Designing a minibinder for a Streptomyces S1 RNA-binding domain-containing protein

The target is an S1 RNA-binding domain-containing protein from an unclassified Streptomyces. Its binding site consists mostly of loops and strands, where aromatic side chains lie among charged ones, chiefly arginines.

Target sequence: MTRGEIRTGTVTSIAPYGVFVDIGGTEGMINAAELSWQSFAQCTDVVEVGQEVTVEVLDVDLARERISLSRKALLEDPLPSFVPRVGEIVSGRVTKLVPFGAFVRIGGGEDGFEGLVHNSELAEGAVARPEDVVAVGDELVVKITQVDRERHRMALSHRQTFGPAACAPEEDR

The starting binder has three helices and 68 residues: GSEKMKEFRDLSYRMINQLPSMLGDEEGMEKLFKMVVKAMGEDISEKEKKEFKKEFKKIYKEKVKEWQ

Nothing here has been measured: every structure and every effect on binding is a computational prediction. All mutations are in the binder, and each variant is made from, and compared with, the incumbent, meaning the best design so far.

1. M22Q+L23Y changes two loop residues: Met22 grazes target Ala41, and Leu23 grazes target Val98. What is the consequence for binding? Result: Predicted binding is reduced. Gln22 brushes target Lys96, while Tyr23 makes a backbone hydrogen bond to that lysine and rests on target Phe103. Binder Gln18 gains a hydrogen bond to target Lys72, but binder Ser21 leaves Lys96. The new contacts may not repay the disturbance to the loop.

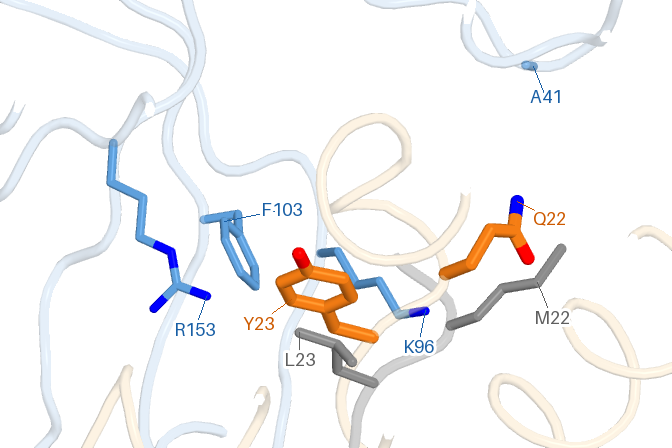
M22Q+L23Y is shown with old side chains in gray, new ones in orange, and target Ala41, Lys96, Phe103 and Arg153 in blue. The close-ups each come from a single predicted structure, whose polar contacts are dashed; the text follows the consensus of the predictions, so the two can differ.

2. In helix 3, Glu66 forms salt bridges with target Arg151 and Arg153, and Trp67 lies against target Phe100, Phe103, Leu116 and Arg153. What does E66Q+W67I do to the strength of the complex? Result: It is predicted to weaken it. The binder cannot be placed reliably, so its contacts are unknown. Losing the charge, the broad ring or both could be responsible.

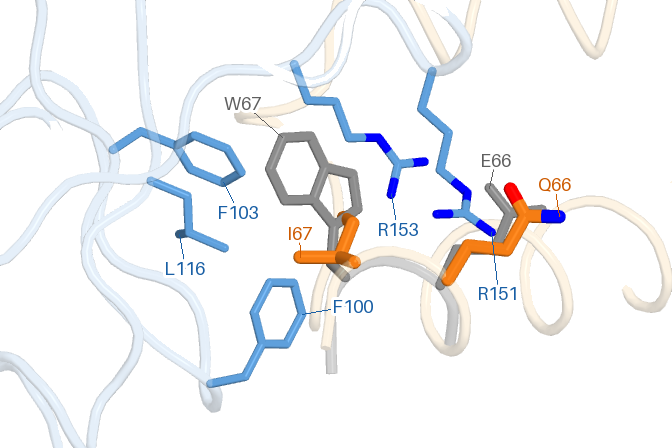
E66Q+W67I is shown with target Phe100, Phe103, Leu116, Arg151 and Arg153.

3. E42M+W67Y replaces loop residue Glu42, which has no steady target contact, and Trp67, which covers the target's Phe100 and Phe103 patch. How does affinity change? Result: Predicted affinity rises, and this variant becomes the incumbent. Met42 settles against target Arg64, and Tyr67 keeps the tryptophan's packing partners, although binder Gln68 loses its backbone hydrogen bond to target His118. Methionine may add useful packing while a smaller ring still covers the patch, but neither mutation can be credited alone.

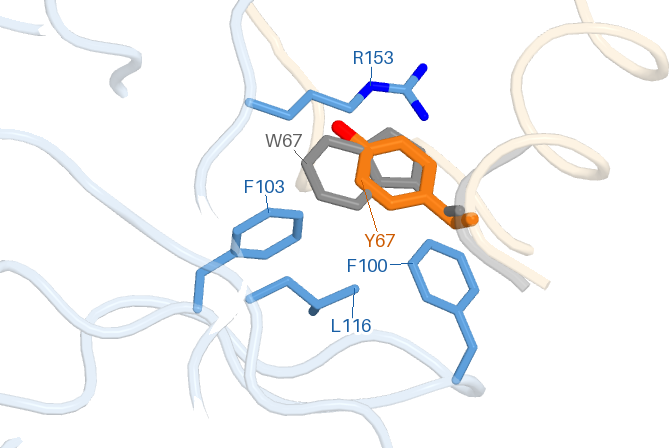
W67Y is shown with target Phe100, Phe103, Leu116 and Arg153.

4. In the incumbent, Glu7 of helix 1 forms a salt bridge with target Arg64, and Tyr67 occupies the target's phenylalanine patch. What does E7W+Y67D mean for binding? Result: Predicted binding is greatly reduced. No dependable arrangement of the complex emerges. A short, charged aspartate is probably a poor cover for a largely nonpolar surface, though the change at position 7 may contribute.

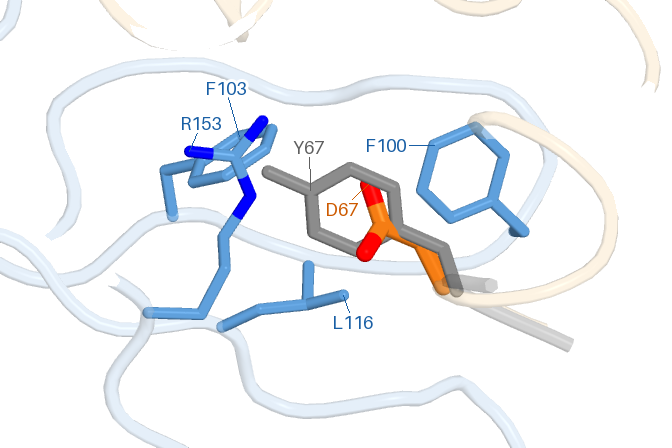
Y67D is shown with target Phe100, Phe103, Leu116 and Arg153.

5. E7L+E66D alters two acids: Glu7, paired with target Arg64, and Glu66, paired with target Arg151 and Arg153. What happens to the strength of the complex? Result: The modelled complex is much weaker. Leu7 finds no lasting partner, and Asp66 bridges only to Arg151. The shorter acid may reach both arginines less easily, compounding the lost charge pair at position 7.

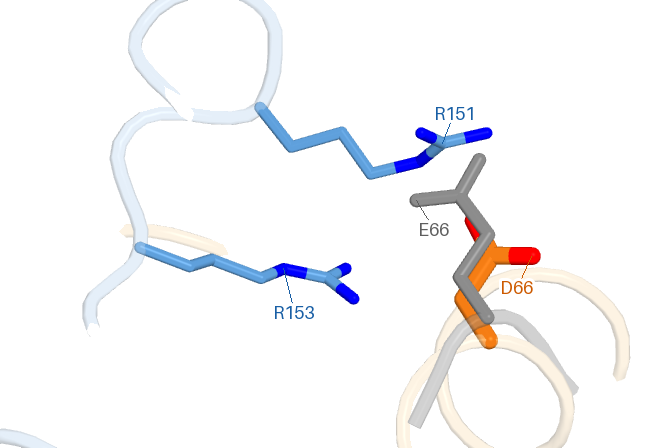
E66D is shown with target Arg151 and Arg153.

6. Met15 in helix 1 touches target Tyr17 and Ala32. Ala39 in helix 2 also touches Tyr17 and makes a backbone hydrogen bond to target Arg66. How does affinity respond to M15Y+A39N? Result: Predicted affinity falls sharply. Tyr15 bonds to the backbone of target Tyr17 and meets target Asn31 and Ala33, while Asn39 keeps only the Arg66 bond. Binder Arg14, Gln18 and Pro20 lose contacts with target Glu34, Phe40 and Ser39, respectively, suggesting that the added bulk displaces helix 1.

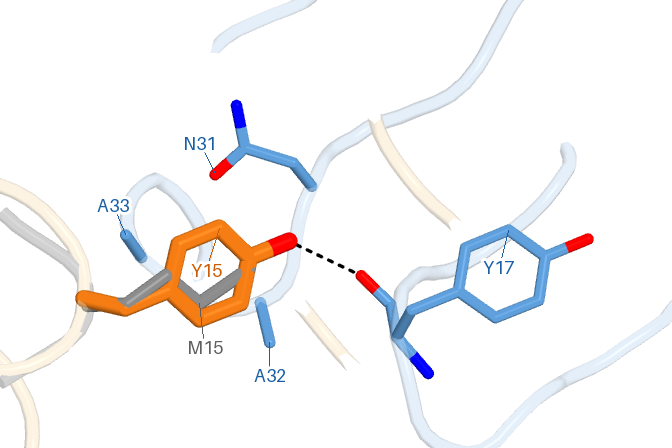
M15Y is shown with target Tyr17, Asn31, Ala32 and Ala33.

7. Gln18 in helix 1 nestles against target Ala33 and Phe40 and hydrogen-bonds to the backbone of target Ser36 and Gln38. Binder Lys38, in helix 2, leans on target Tyr17. How does Q18D+K38M affect binding? Result: Computed binding is much reduced. Met38 still meets Tyr17. Asp18 keeps Ala33 and pairs with target Lys72, but loses the backbone bonds and Phe40, and binder Met15 and Leu23 also lose packing. The salt bridge seems a poor substitute for an amide that can donate hydrogen bonds.

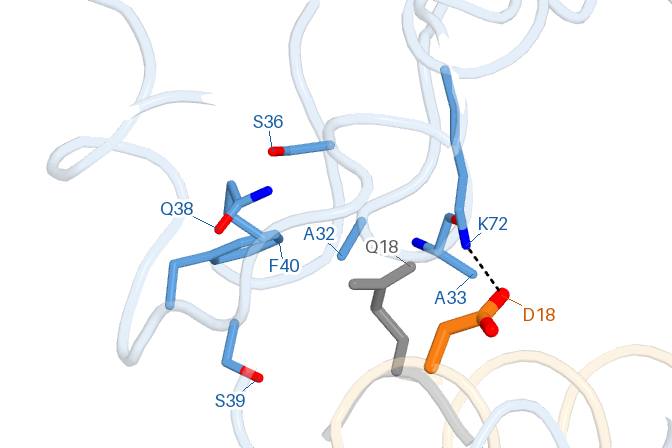
Q18D is shown with target residues including Ala33, Ser36, Gln38, Phe40 and Lys72.

8. Loop residue Leu19 rests on target Phe40, and Lys63 in helix 3 sits near the similarly charged target Arg153. What does L19M+K63I do to the complex? Result: It is predicted to strengthen it, and both mutations join the incumbent. Met19 retains Phe40, while Ile63 only skims Arg153. Binder Asn17 gains a hydrogen bond to Arg153, binder Gln18 a backbone-to-backbone bond with Phe40, and binder Glu66 packing against target Arg151. Relief of charge repulsion and a more adaptable side chain at position 19 are both plausible causes.

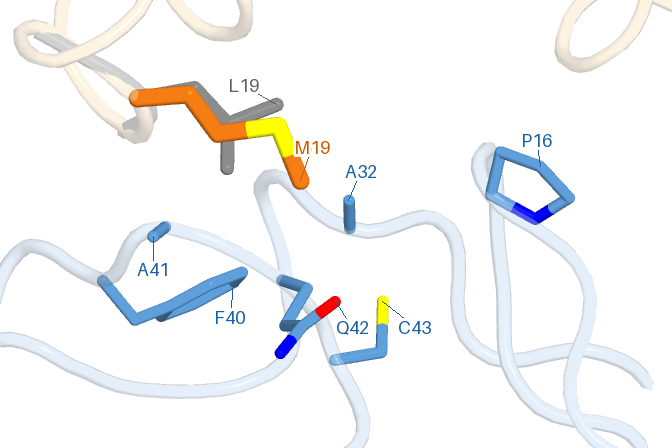
L19M is shown with target residues including Pro16, Ala32 and Phe40.

9. Loop residue Leu23 now contacts target Phe100, and Tyr67 hydrogen-bonds to target Arg153 as well as covering the phenylalanine patch. What is the binding consequence of L23H+Y67F? Result: Predicted binding is greatly reduced. His23 merely grazes target Val98. Phe67 loses the hydrogen bond and the contact with target Leu116, and binder Met42 leaves target Arg64. Both the more polar loop residue and the missing hydroxyl may cost binding.

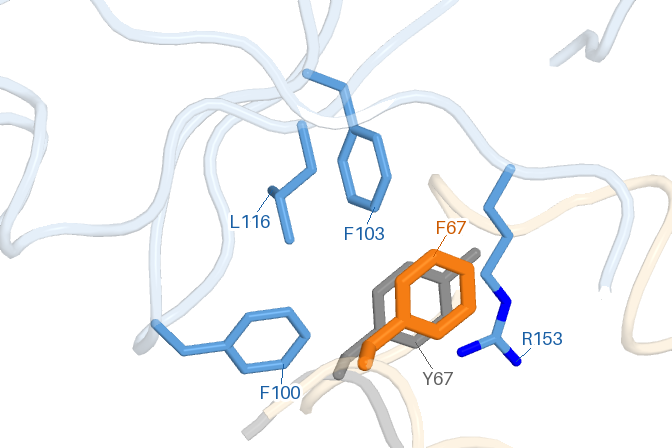
Y67F is shown with target Phe100, Phe103, Leu116 and Arg153.

10. P20S+Y67F changes loop residue Pro20, which touches target Ser39 and Phe103, along with Tyr67, which sits on the patch and bonds to target Arg153. What happens to the strength of the complex? Result: The modelled complex weakens. Phe67 keeps all the packing partners but not the hydrogen bond. Ser20 retains only Phe103, and binder Gln18 loses its backbone bond with target Phe40. Proline's rigidity may help hold this stretch in place, though its effect is not isolated.

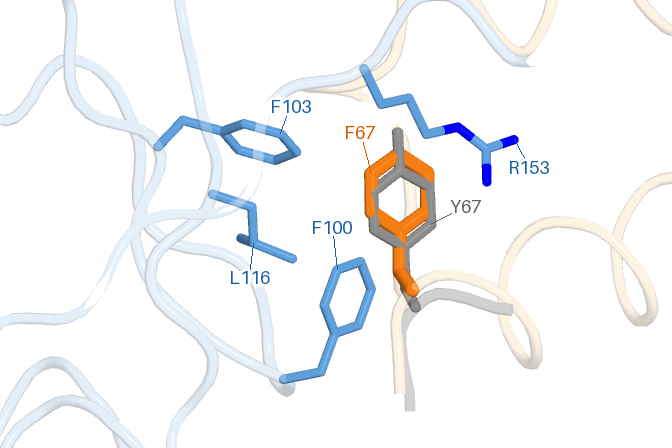
Y67F is shown beside target Phe100, Phe103, Leu116 and Arg153.

11. In helix 1, Asn17 bonds to target Arg153, and Gln18 bonds to the backbone of target Ser36, Gln38 and Phe40. How does N17Q+Q18W change affinity? Result: Predicted affinity falls steeply. Gln17 only brushes target Arg151. Trp18 lies against target Ala33, Trp37, Lys72 and His152 without the former hydrogen bonds, and binder Tyr67 loses its bond to Arg153. Extra surface apparently cannot replace these well-aligned polar contacts.

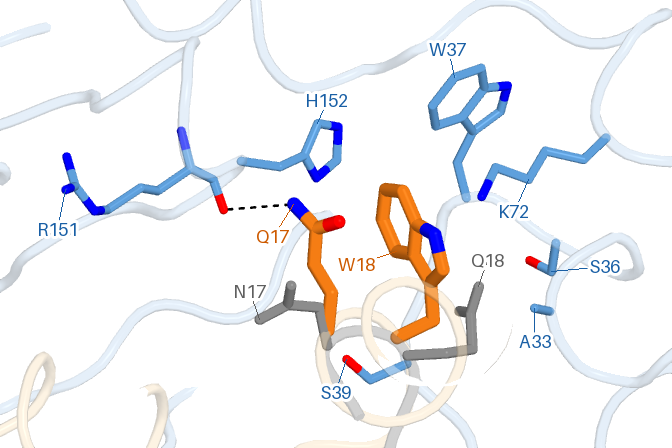
N17Q+Q18W is shown with target residues including Ala33, Trp37, Lys72, Arg151 and His152.

12. L11I+Q18E changes Leu11 in helix 1, which lightly touches target Asn31 and Ala33, and Gln18, which bonds to the target loop from Ser36 to Phe40. What follows for binding? Result: Computed binding is greatly reduced. Ile11 has no steady contact, and Glu18 trades the glutamine's contacts for a salt bridge with target Lys72. Binder Met15, Pro20 and Ser21 also lose packing. Glutamate has nearly glutamine's shape, so its inability to donate side-chain hydrogen bonds is a likely cause.

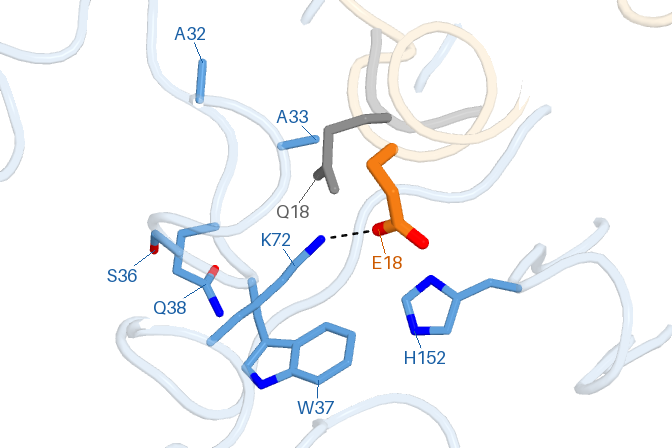
Q18E is shown with target residues including Ala33, Ser36, Gln38 and Lys72.

13. In helix 1, Glu7 pairs with target Arg64, while Arg14 pairs with target Glu34 and rests on target Ala33. What does E7Q+R14F do to the complex? Result: It is expected to weaken it severely. The binder's position becomes too uncertain to read contacts from. Neither replacement can form a salt bridge, which may leave helix 1 poorly anchored.

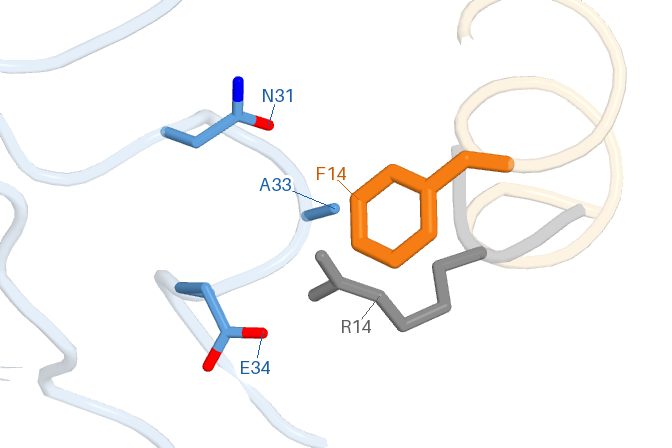
R14F is shown with target Asn31, Ala33 and Glu34.

14. Pro20 touches target Ser39 and Phe103, and Glu66 both packs and pairs with target Arg151 and Arg153. How does affinity move with P20K+E66I? Result: Predicted affinity falls a long way. Lys20 keeps only Phe103, and Ile66 touches both arginines without salt bridges. Binder Gln18 loses its backbone bond with target Phe40, and binder Tyr67 its bond to Arg153. Lost charge pairing and a looser loop probably both matter.

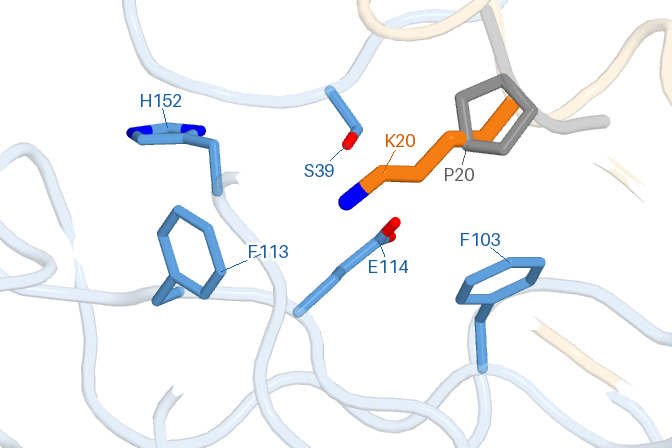
P20K is shown with target residues including Ser39, Phe103 and Glu114.

15. Q18A+E66D shortens Gln18, which grips the target loop from Ser36 to Phe40, and Glu66, the partner of target Arg151 and Arg153. What is the effect on binding? Result: Predicted binding is reduced. Ala18 makes only glancing contacts, while Asp66 keeps both salt bridges this time. Binder Asn17 and Tyr67 lose their bonds to Arg153. The drop is smaller than in the other Gln18 variants, perhaps because alanine adds neither charge nor bulk, though the accompanying mutations differ.

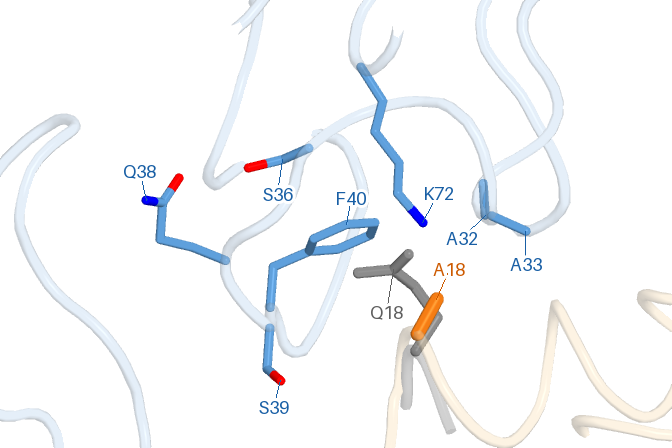
Q18A is shown with target residues including Ala33, Ser36, Gln38 and Phe40.

16. Glu7 pairs with target Arg64, and loop residue Met22 just reaches target Ala41. What does E7K+M22R do to the strength of the complex? Result: Nothing notable is predicted, and the incumbent stays. Lys7 has no steady partner, while Arg22 hydrogen-bonds to the backbone of Ala41. Either the Glu7 salt bridge matters little or the new bond offsets its loss.

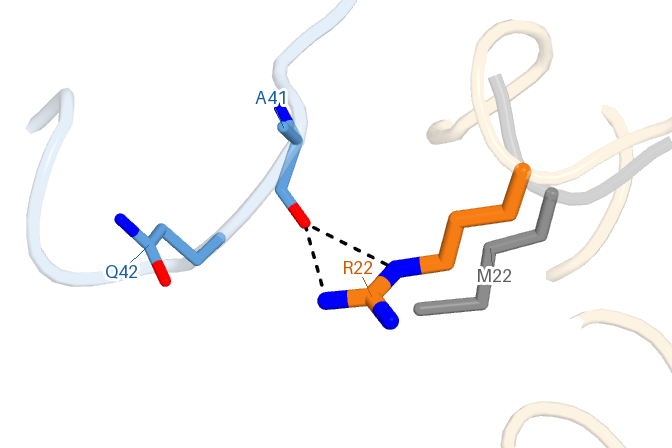
M22R is shown with target Ala41 and Gln42.

17. Glu66 pairs with target Arg151 and Arg153, and Tyr67 covers the phenylalanine patch while bonding to Arg153. What change in affinity comes from E66Q+Y67R? Result: Predicted affinity falls sharply. Gln66 makes a hydrogen bond to Arg153 in place of the salt bridges. Arg67 still lies on target Phe100 and Phe103, but loses target Leu116 and brings positive charge close to Arg153. Attraction has probably given way to repulsion.

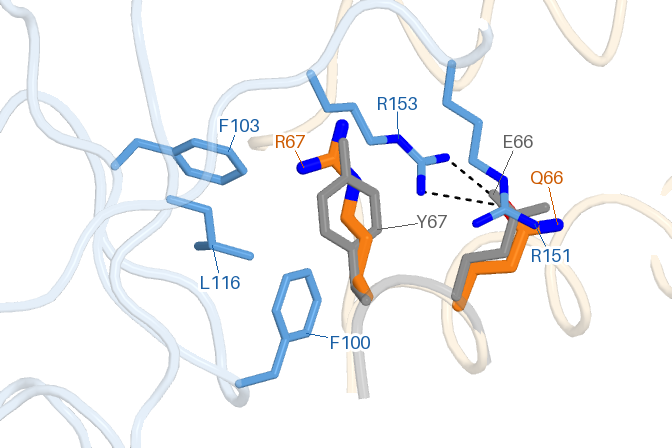
E66Q+Y67R is shown with target Phe100, Phe103, Leu116, Arg151 and Arg153.

The best design overall is variant 8, which carries L19M+E42M+K63I+W67Y relative to the start. It is predicted to bind far better than the starting binder, and its interface is modelled with confidence.

Final sequence: GSEKMKEFRDLSYRMINQMPSMLGDEEGMEKLFKMVVKAMGMDISEKEKKEFKKEFKKIYKEIVKEYQ

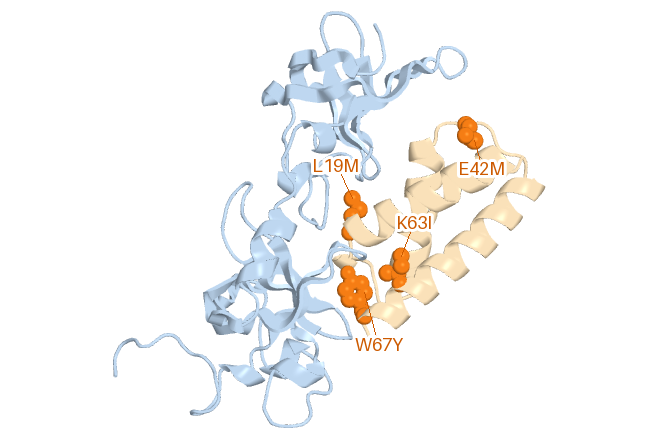
The final complex is shown with the target in pale blue, the binder in pale orange, and the side chains changed from the start as orange spheres.

The predictions favor a binder that holds both the target loop from Ala32 to Phe40 and the patch around target Phe100 and Phe103. Because the mutations come in pairs, preferences at single positions are inferences. At the loop, the favored binder has glutamine at 18 to bond to the target backbone, arginine at 14 to pair with target Glu34, flexible nonpolar methionines at 15 and 19, and proline at 20.

At the patch, the predictions favor an aromatic residue at binder position 67, preferably tyrosine, with leucine at 23 covering target Phe100. Target Arg151 and Arg153 are best met by glutamate at binder position 66, supported by asparagine at 17 and an uncharged residue at 63. Elsewhere, binder Met35 and the small Ala39 lie against target Tyr17, and binder Met42 against target Arg64.

The predictions argue against acids or a large ring at binder position 18, added bulk at 15 and 39, shortening or neutralizing the acid at 66, removing the ring or hydroxyl at 67, and placing positive charge beside target Arg153. A new contact seldom improves predicted binding when it displaces those already holding the interface together.